Our target is a putative zinc-finger domain-containing protein from Actinomycetes, possibly just one domain of it. The site is a largely helical surface with a loop running through it, and we approach it with an 83-residue, three-helix minibinder.

Here is the target: MISCSEAVDRLWAYLDASIGGAERQAVEEHLALCLRCCGELEFAVELRRFLAASGREEIPPDVLARLRTALEGLGP

And here is the starting binder: GERRILRQIRKFERMLERFARRMGLSRREGRRILRKFRVMAETILEMARESGMVDTPEGVRETIRILNLIAAFIIREEMALRQ

The two are predicted to dock like this:
Amino acid sequence: MISCSEAVDRLWAYLDASIGGAERQAVEEHLALCLRCCGELEFAVELRRFLAASGREEIPPDVLARLRTALEGLGP
Amino acid sequence: GERRILRQIRKFERMLERFARRMGLSRREGRRILRKFRVMAETILEMARESGMVDTPEGVRETIRILNLIAAFIIREEMALRQ
Repeated sequence: MISCSEAVDRLWAYLDASIGGAERQAVEEHLALCLRCCGELEFAVELRRFLAASGREEIPPDVLARLRTALEGLGP
Repeated sequence: GERRILRQIRKFERMLERFARRMGLSRREGRRILRKFRVMAETILEMARESGMVDTPEGVRETIRILNLIAAFIIREEMALRQ
């Protein structure tokens, strides 16, 4: 059985369906037994949904210009 | 009003903290992205105050929409660095 660290590292790929076979099964077996990793999966799902929704919208150019100026004042 | 905007900013700070831990960022790296977000969020709040957007439900919603976009931008930028 894979560790919690190994499972967490693979959650994004798991949601993208970019892992399969034995690797996918190992993640699923861990999730069936670990409440912490189920919580991390829920967070990953929420984050993925949030990014997808936000990716369709653009920051207004005047807002973006103001933000760039503010960040330059902060420095690297 | 402005209280709702501040509440949303705190929610994004908590989301960014959890994101940083999940990505394995150092404490310094996590503080850097939070500081960047706070500067951007303060700027957006200042703009909303200047334009009167904090005073209307529509303005508050637009302000929160923009906050969503900057939080997503920071997250995507960090994820791109890990590829």

Every structure and binding verdict you will meet comes from computation, with no experimental measurement behind it. Each variant edits the best design so far, and its edits carry forward only if predicted binding improves.

## Variant 1: Gly30Arg

We begin in the binder's second helix, where Gly30 has no steady contact with the target. Set against the starting design, Gly30Arg is predicted to bind equally well. Arginine finds no partner either, probably because this position lies away from the interface.

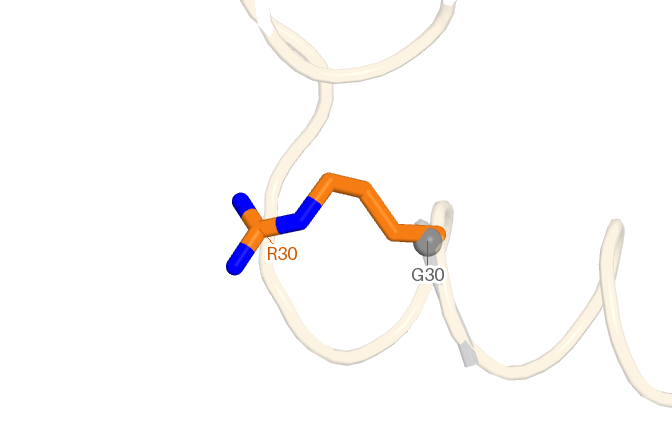
Gly30Arg, with the old residue gray and the new one orange; target residues, blue in close-ups, are too distant to appear here. Here and below, any dashes link polar atoms that lie close in one sampled model; the text follows the consensus of the predictions, so the two can differ.

## Variant 2: Asn68Gln

Asn68, in the binder's third helix, rests against target Phe50. When Asn68Gln is modeled, the complex is about as stable as before. Glutamine keeps that contact and hydrogen-bonds to target Ser54, and further contacts form elsewhere. The contacts alone don't explain why these additions bring no benefit.

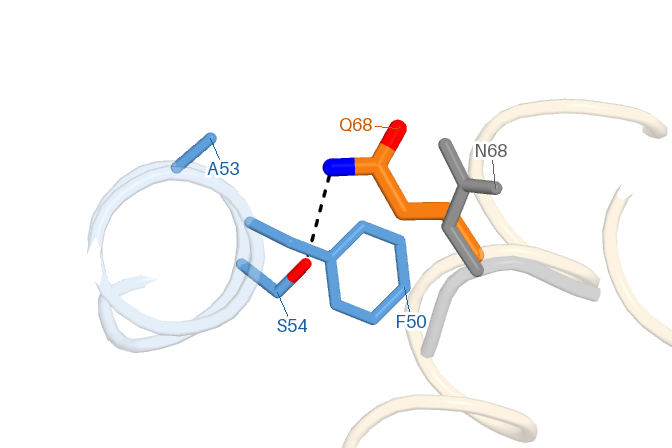
Asn68Gln beside target Phe50, Ala53 and Ser54.

## Variant 3: Met47Leu and Ala72Leu

In the binder, Met47 of helix two lies against target Val63 and Arg66, while Ala72 of helix three touches target Phe50. With both changed to leucine, the predicted grip loosens. No reliable bound arrangement emerges. Leucine might crowd the alanine's space or fit less well than flexible methionine, but we can't separate the two.

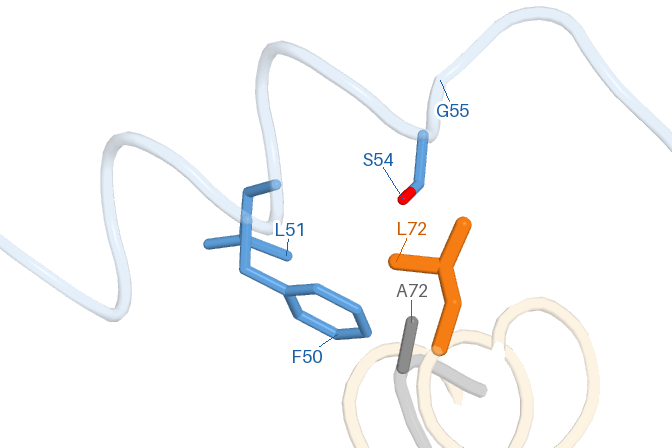
Ala72Leu among target Phe50, Leu51, Ser54 and Gly55.

## Variant 4: Phe12Leu and Met15Phe

Now to the binder's first helix, where Phe12 touches target Phe50, and Met15 touches target Phe43 and Phe50. Swapping in Phe12Leu and Met15Phe is expected to give a stronger binder. Leucine keeps the old contact, while the new ring spans target Phe43, Glu46, Leu47 and Phe50. Binder Arg18 also gains a salt bridge to target Glu46, and binder Ile75 reaches target Phe50. Moving the aromatic bulk one helical turn may cover this oily patch better. We carry both edits forward, crediting neither alone.

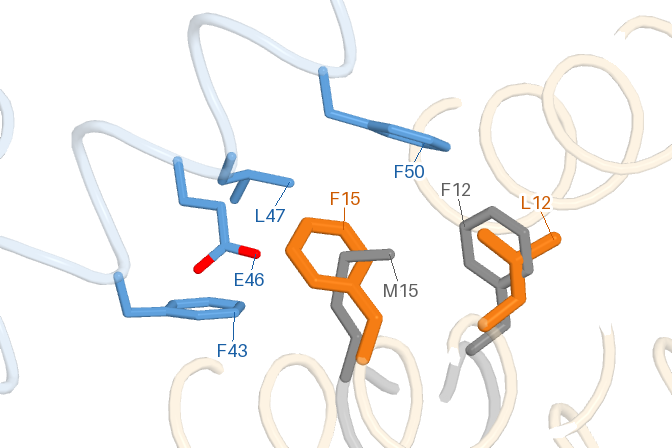
Met15Phe and Phe12Leu facing target Phe43, Glu46, Leu47 and Phe50.

## Variant 5: Arg65Glu and Asn68Met

On binder helix three, Arg65 forms a salt bridge with target Glu57, and Asn68 meets target Phe50. Compared with the best design so far, the Arg65Glu and Asn68Met variant has worse predicted binding. Methionine preserves the packing, but glutamate has no steady partner. Putting a negative charge near another is a plausible cause, though the edits come together.

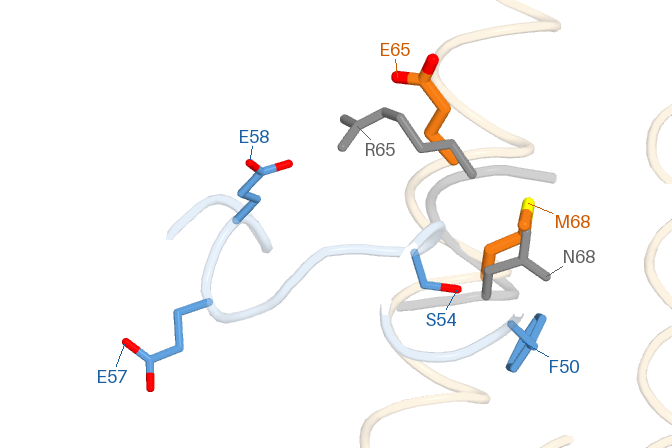
Asn68Met and Arg65Glu with target Phe50, Ser54, Glu57 and Glu58.

## Variant 6: Leu12Trp and Arg76Tyr

Binder Leu12 sits against target Phe50. Binder Arg76, in helix three, leans on target Leu51 and hydrogen-bonds to its backbone. When Leu12Trp and Arg76Tyr are modeled, the complex is greatly destabilized. The binder can't be placed with confidence, so we can only suspect that the rigid rings fit badly or that the backbone bond is missed.

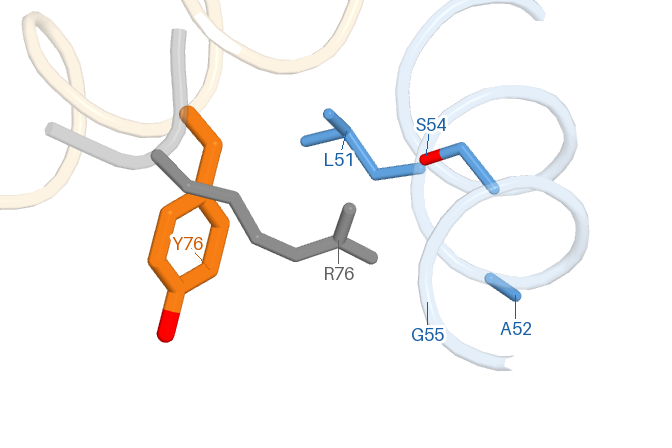
Arg76Tyr near target Leu51, Ala52, Ser54 and Gly55.

## Variant 7: Glu50Asp

Glu50, on binder helix two, makes a salt bridge to target Arg66. With Glu50Asp, the predicted grip neither tightens nor loosens. The shorter acid loses the bridge, which suggests that this pairing contributes little.

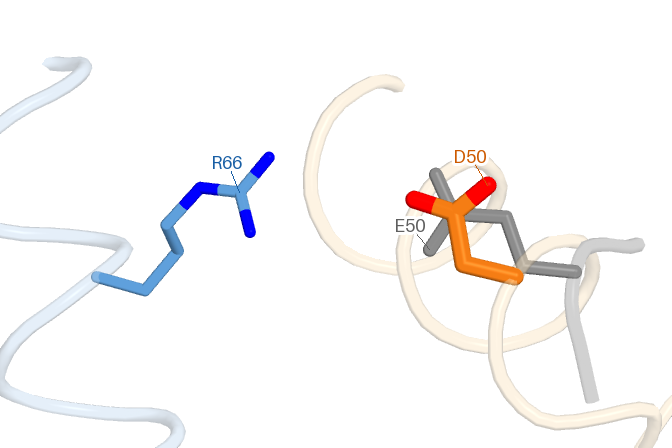
Glu50Asp beside target Arg66.

## Variant 8: Arg32Lys

Earlier in that helix, binder Arg32 just grazes target Pro76. Swapping in Arg32Lys is expected to leave an equally good binder. Lysine keeps the charge and the same glancing contact, so there is probably little for the target to distinguish.

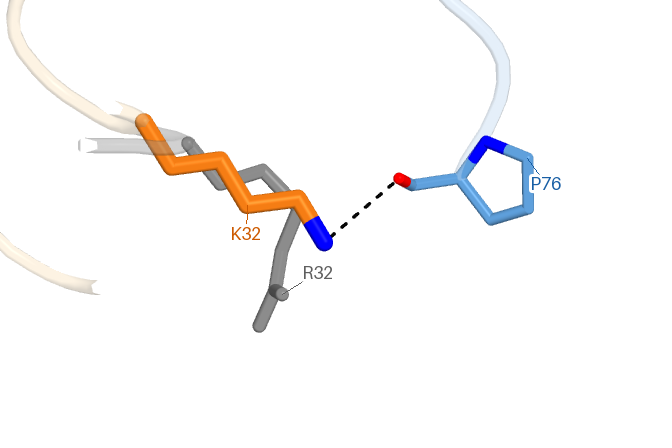
Arg32Lys near target Pro76.

## Variant 9: Arg65His and Ile70Phe

Back on helix three, binder Arg65 pairs with target Glu57, and binder Ile70 brushes target Ile59 and Leu67. Binding with Arg65His and Ile70Phe is computed to be worse than for the best design so far. Histidine replaces the salt bridge with a hydrogen bond, and phenylalanine settles against target Ile59. The ring may be awkwardly large here, although the contacts don't establish that.

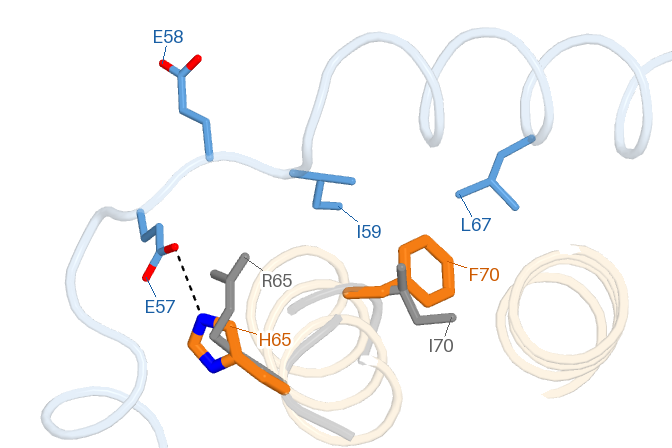
Ile70Phe and Arg65His with target Glu57, Glu58, Ile59 and Leu67.

## Variant 10: Glu50Val and Ala71Arg

Binder Glu50 bridges to target Arg66, and the small Ala71 of binder helix three sits against target Phe50. Modeling Glu50Val with Ala71Arg sharply destabilizes the complex. There is no trustworthy bound structure to inspect. Since Glu50Asp gives up the bridge harmlessly, suspicion falls on forcing a long, charged arginine into a hydrophobic spot, but valine could contribute too.

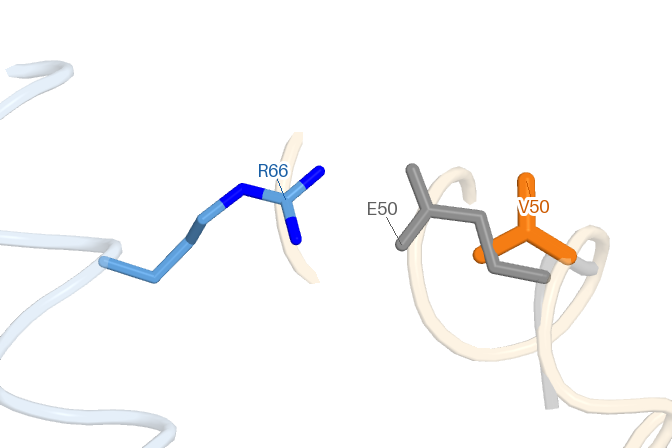
Glu50Val beside target Arg66, with the variant overlaid on the earlier design's pose.

## Variant 11: Leu12Met and Arg32Phe

Binder Leu12 touches target Phe50, while binder Arg32 skims target Pro76. With Leu12Met and Arg32Phe, the predicted grip stays much the same. Methionine maintains the contact, phenylalanine lies against target Leu74 and Pro76, and binder Lys36 also reaches that leucine. Extra packing at the target's very end may simply be worth little.

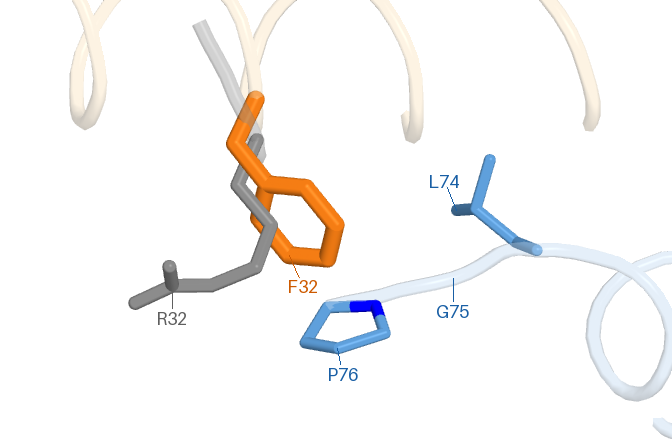
Arg32Phe alongside target Leu74, Gly75 and Pro76.

## Variant 12: Ile66Arg

Ile66, in binder helix three, covers target Pro60 and Val63. Swapping in Ile66Arg leaves predicted affinity about level. Arginine retains only the valine contact, while binder Thr43 loses target Ala70 and binder Ile44 loses target Leu67. Arginine's carbon chain may partly stand in for isoleucine, but the contacts don't fully explain this tolerance.

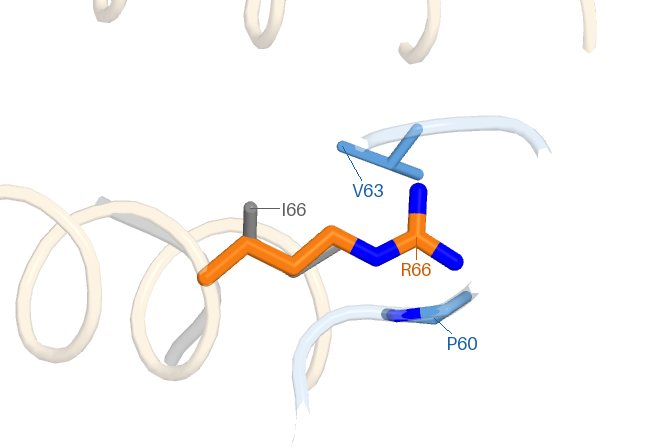
Ile66Arg with target Pro60 and Val63.

## Variant 13: Arg18Lys and Arg65His

Arg18, on binder helix one, touches target Phe43 and pairs with target Glu46; binder Arg65 pairs with target Glu57. Against the best design so far, Arg18Lys with Arg65His is predicted to bind equivalently. Lysine does both of arginine's jobs. Histidine touches and hydrogen-bonds to target Glu57, while binder Ile66 slips off target Pro60. Histidine thus seems tolerable, pointing toward Ile70Phe as the trouble in variant 9.

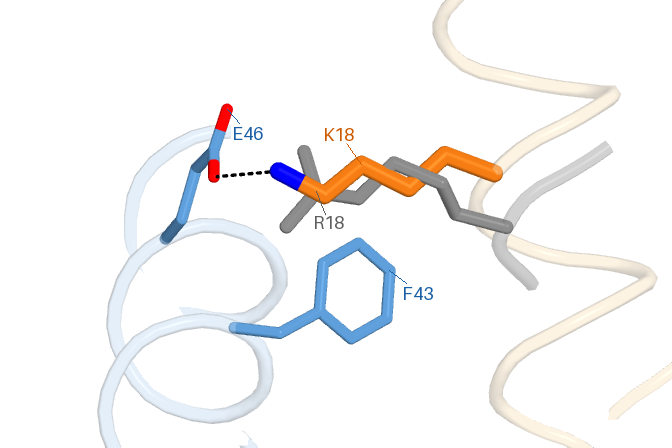
Arg18Lys facing target Phe43 and Glu46.

## Variant 14: Arg65Lys and Arg76Lys

Here the binder's Arg65 bridges to target Glu57, and its Arg76 holds target Leu51 through packing and a backbone hydrogen bond. When both are modeled as lysine, the complex's stability is essentially unaffected. The bridge and packing survive, while the hydrogen bond disappears. That bond looks dispensable, making bulk the likelier problem in variant 6.

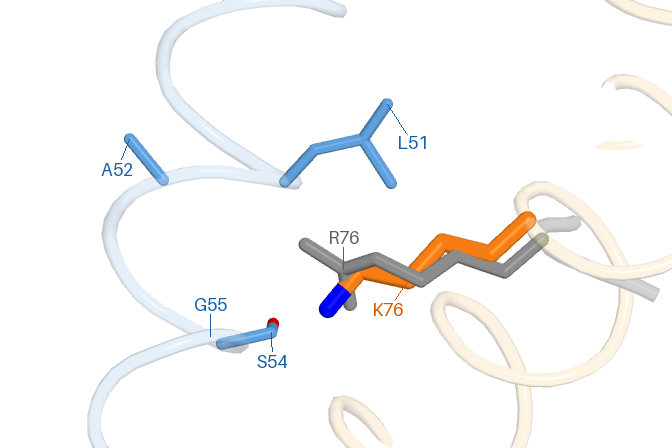
Arg76Lys near target Leu51, Ala52, Ser54 and Gly55.

## Variant 15: Phe15Met and Leu69Tyr

Binder Phe15 spans target Phe43, Glu46, Leu47 and Phe50. Leu69, on binder helix three, meets target Ser54, Glu57 and Ile59. With Phe15Met and Leu69Tyr, the predicted grip tightens. The restored methionine touches target Leu47 and Phe50, and tyrosine lies against Gly55 and Ile59 in the target's loop.

Nearby, binder Arg65 gains a hydrogen bond to the backbone of target Glu57, and binder Ile66 reaches target Ile59. Binder Arg18 switches from target Glu46 to Glu40, while binder Phe19 and Ile75 lose some packing. A better fit along the loop may outweigh those losses, though neither edit is tested alone. Both carry forward.

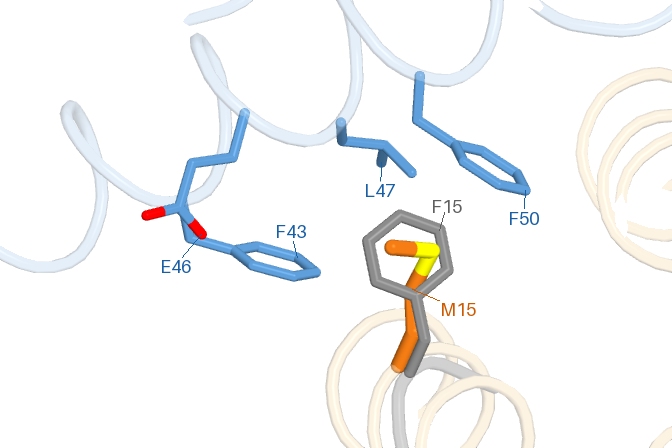
Phe15Met with target Phe43, Glu46, Leu47 and Phe50.

## Variant 16: Arg22Phe

Arg22, on binder helix one, now rests against target Leu11. Swapping in Arg22Phe is predicted to make a stronger binder. The ring nestles among target Val8, Glu40, Phe43 and Ala44. Binder Phe19 gains target Phe43 and Leu47, and binder Ile75 regains target Phe50, although binder Met15 and Ala72 shed contacts. This single edit earns the credit, probably because a largely nonpolar hollow suits a ring better than a charge. We keep it.

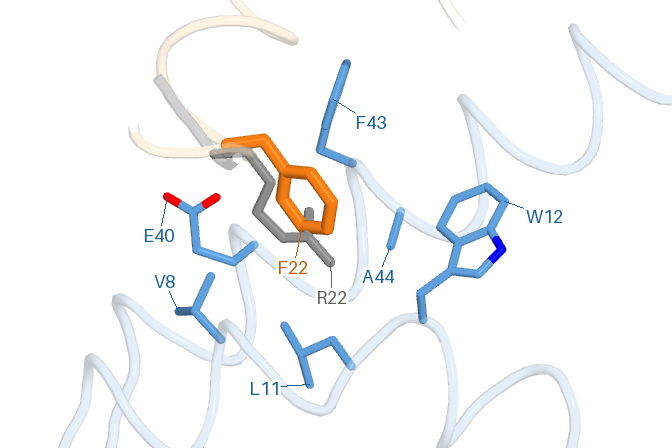
Arg22Phe among target Val8, Leu11, Trp12, Glu40, Phe43 and Ala44.

## Variant 17: Glu46Thr

The binder's own Glu46, on helix two, forms a salt bridge with target Arg66. Measured only by prediction against the best design so far, Glu46Thr binds equivalently. Threonine hardly reaches the arginine, so this bridge also seems optional, perhaps because binder Glu50 is still available.

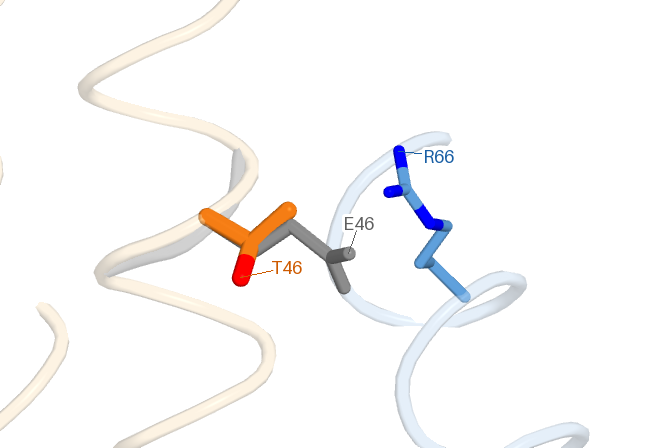
Glu46Thr beside target Arg66.

## Variant 18: Glu50Trp

Binder Glu50 is that target arginine's other salt-bridge partner. When Glu50Trp is modeled, the complex is neither stabilized nor destabilized. Tryptophan finds no lasting contact, and binder Ile66 loses target Pro60. As with aspartate, this position appears to matter little.

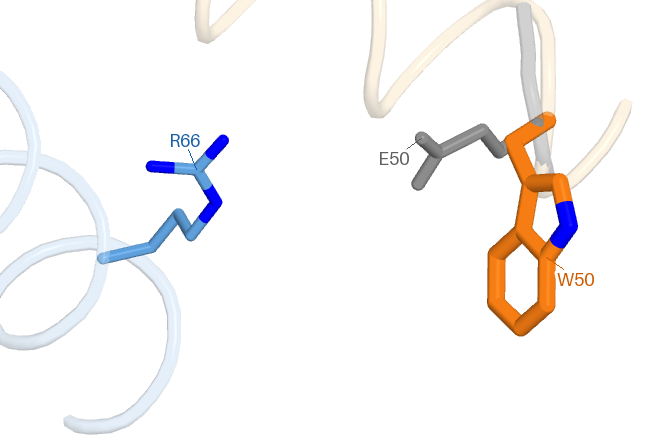
Glu50Trp near target Arg66.

## Variant 19: Arg18Ser and Thr43Ile

Binder Arg18 pairs with target Glu40 and touches target Phe43. Thr43, on binder helix two, fits against target Arg66, Leu67 and Ala70. With Arg18Ser and Thr43Ile, the predicted grip loosens. Serine keeps the packing but loses the bridge. Both isoleucine and binder Val39 are out of touch with target Ala70, and binder Arg35 loses target Leu74. The missing charge, a nudge from the larger isoleucine, or both could be responsible.

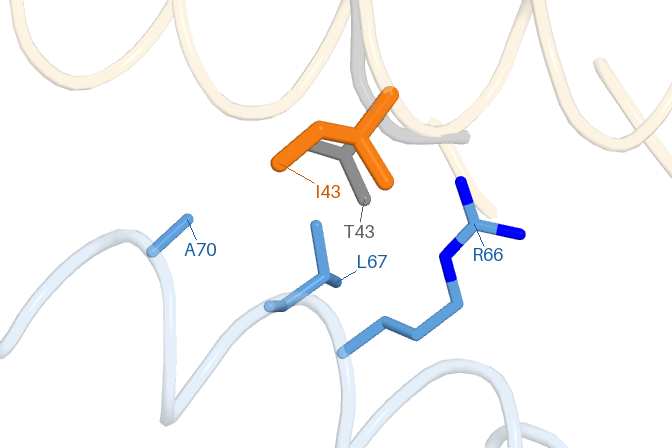
Thr43Ile with target Arg66, Leu67 and Ala70.

## What this target wants

The best design overall is variant 16, predicted to bind far better than the start. It carries Phe12Leu, Arg22Phe and Leu69Tyr, with position 15 back at methionine.

Here is its sequence: GERRILRQIRKLERMLERFARFMGLSRREGRRILRKFRVMAETILEMARESGMVDTPEGVRETIRILNYIAAFIIREEMALRQ

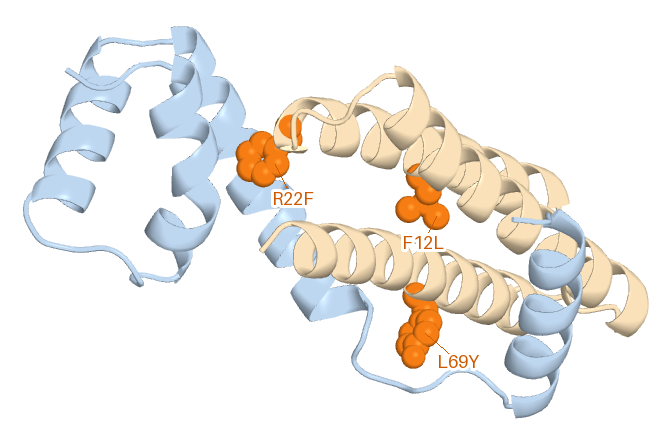
The final complex, with the target pale blue, the binder pale orange and side chains that differ from the start as orange spheres.

So what do the predictions favor? First, they favor hydrophobic cover over target Phe43, Leu47, Phe50 and Leu51, supplied by binder Leu12, Met15, Phe19, Ala71 and Ile75. An aromatic ring at binder position 22 extends that cover and is our clearest single lesson.

At the target's loop, they favor binder Tyr69, tested together with Met15, and a partner for target Glu57 at binder position 65, where arginine, lysine and histidine all appear workable. Along the target's last helix, binder Val39, Met40, Thr43, Ile44 and Met47 provide mostly nonpolar packing. A positive charge at binder position 18 looks worth keeping, whereas either salt bridge to target Arg66 can go individually.

The predictions caution against an acid at binder position 65, larger residues at 43, 70, 71 and 72, and tryptophan at 12 combined with tyrosine at 76. All of those warnings come from paired edits, so treat the blame on any one residue as an inference.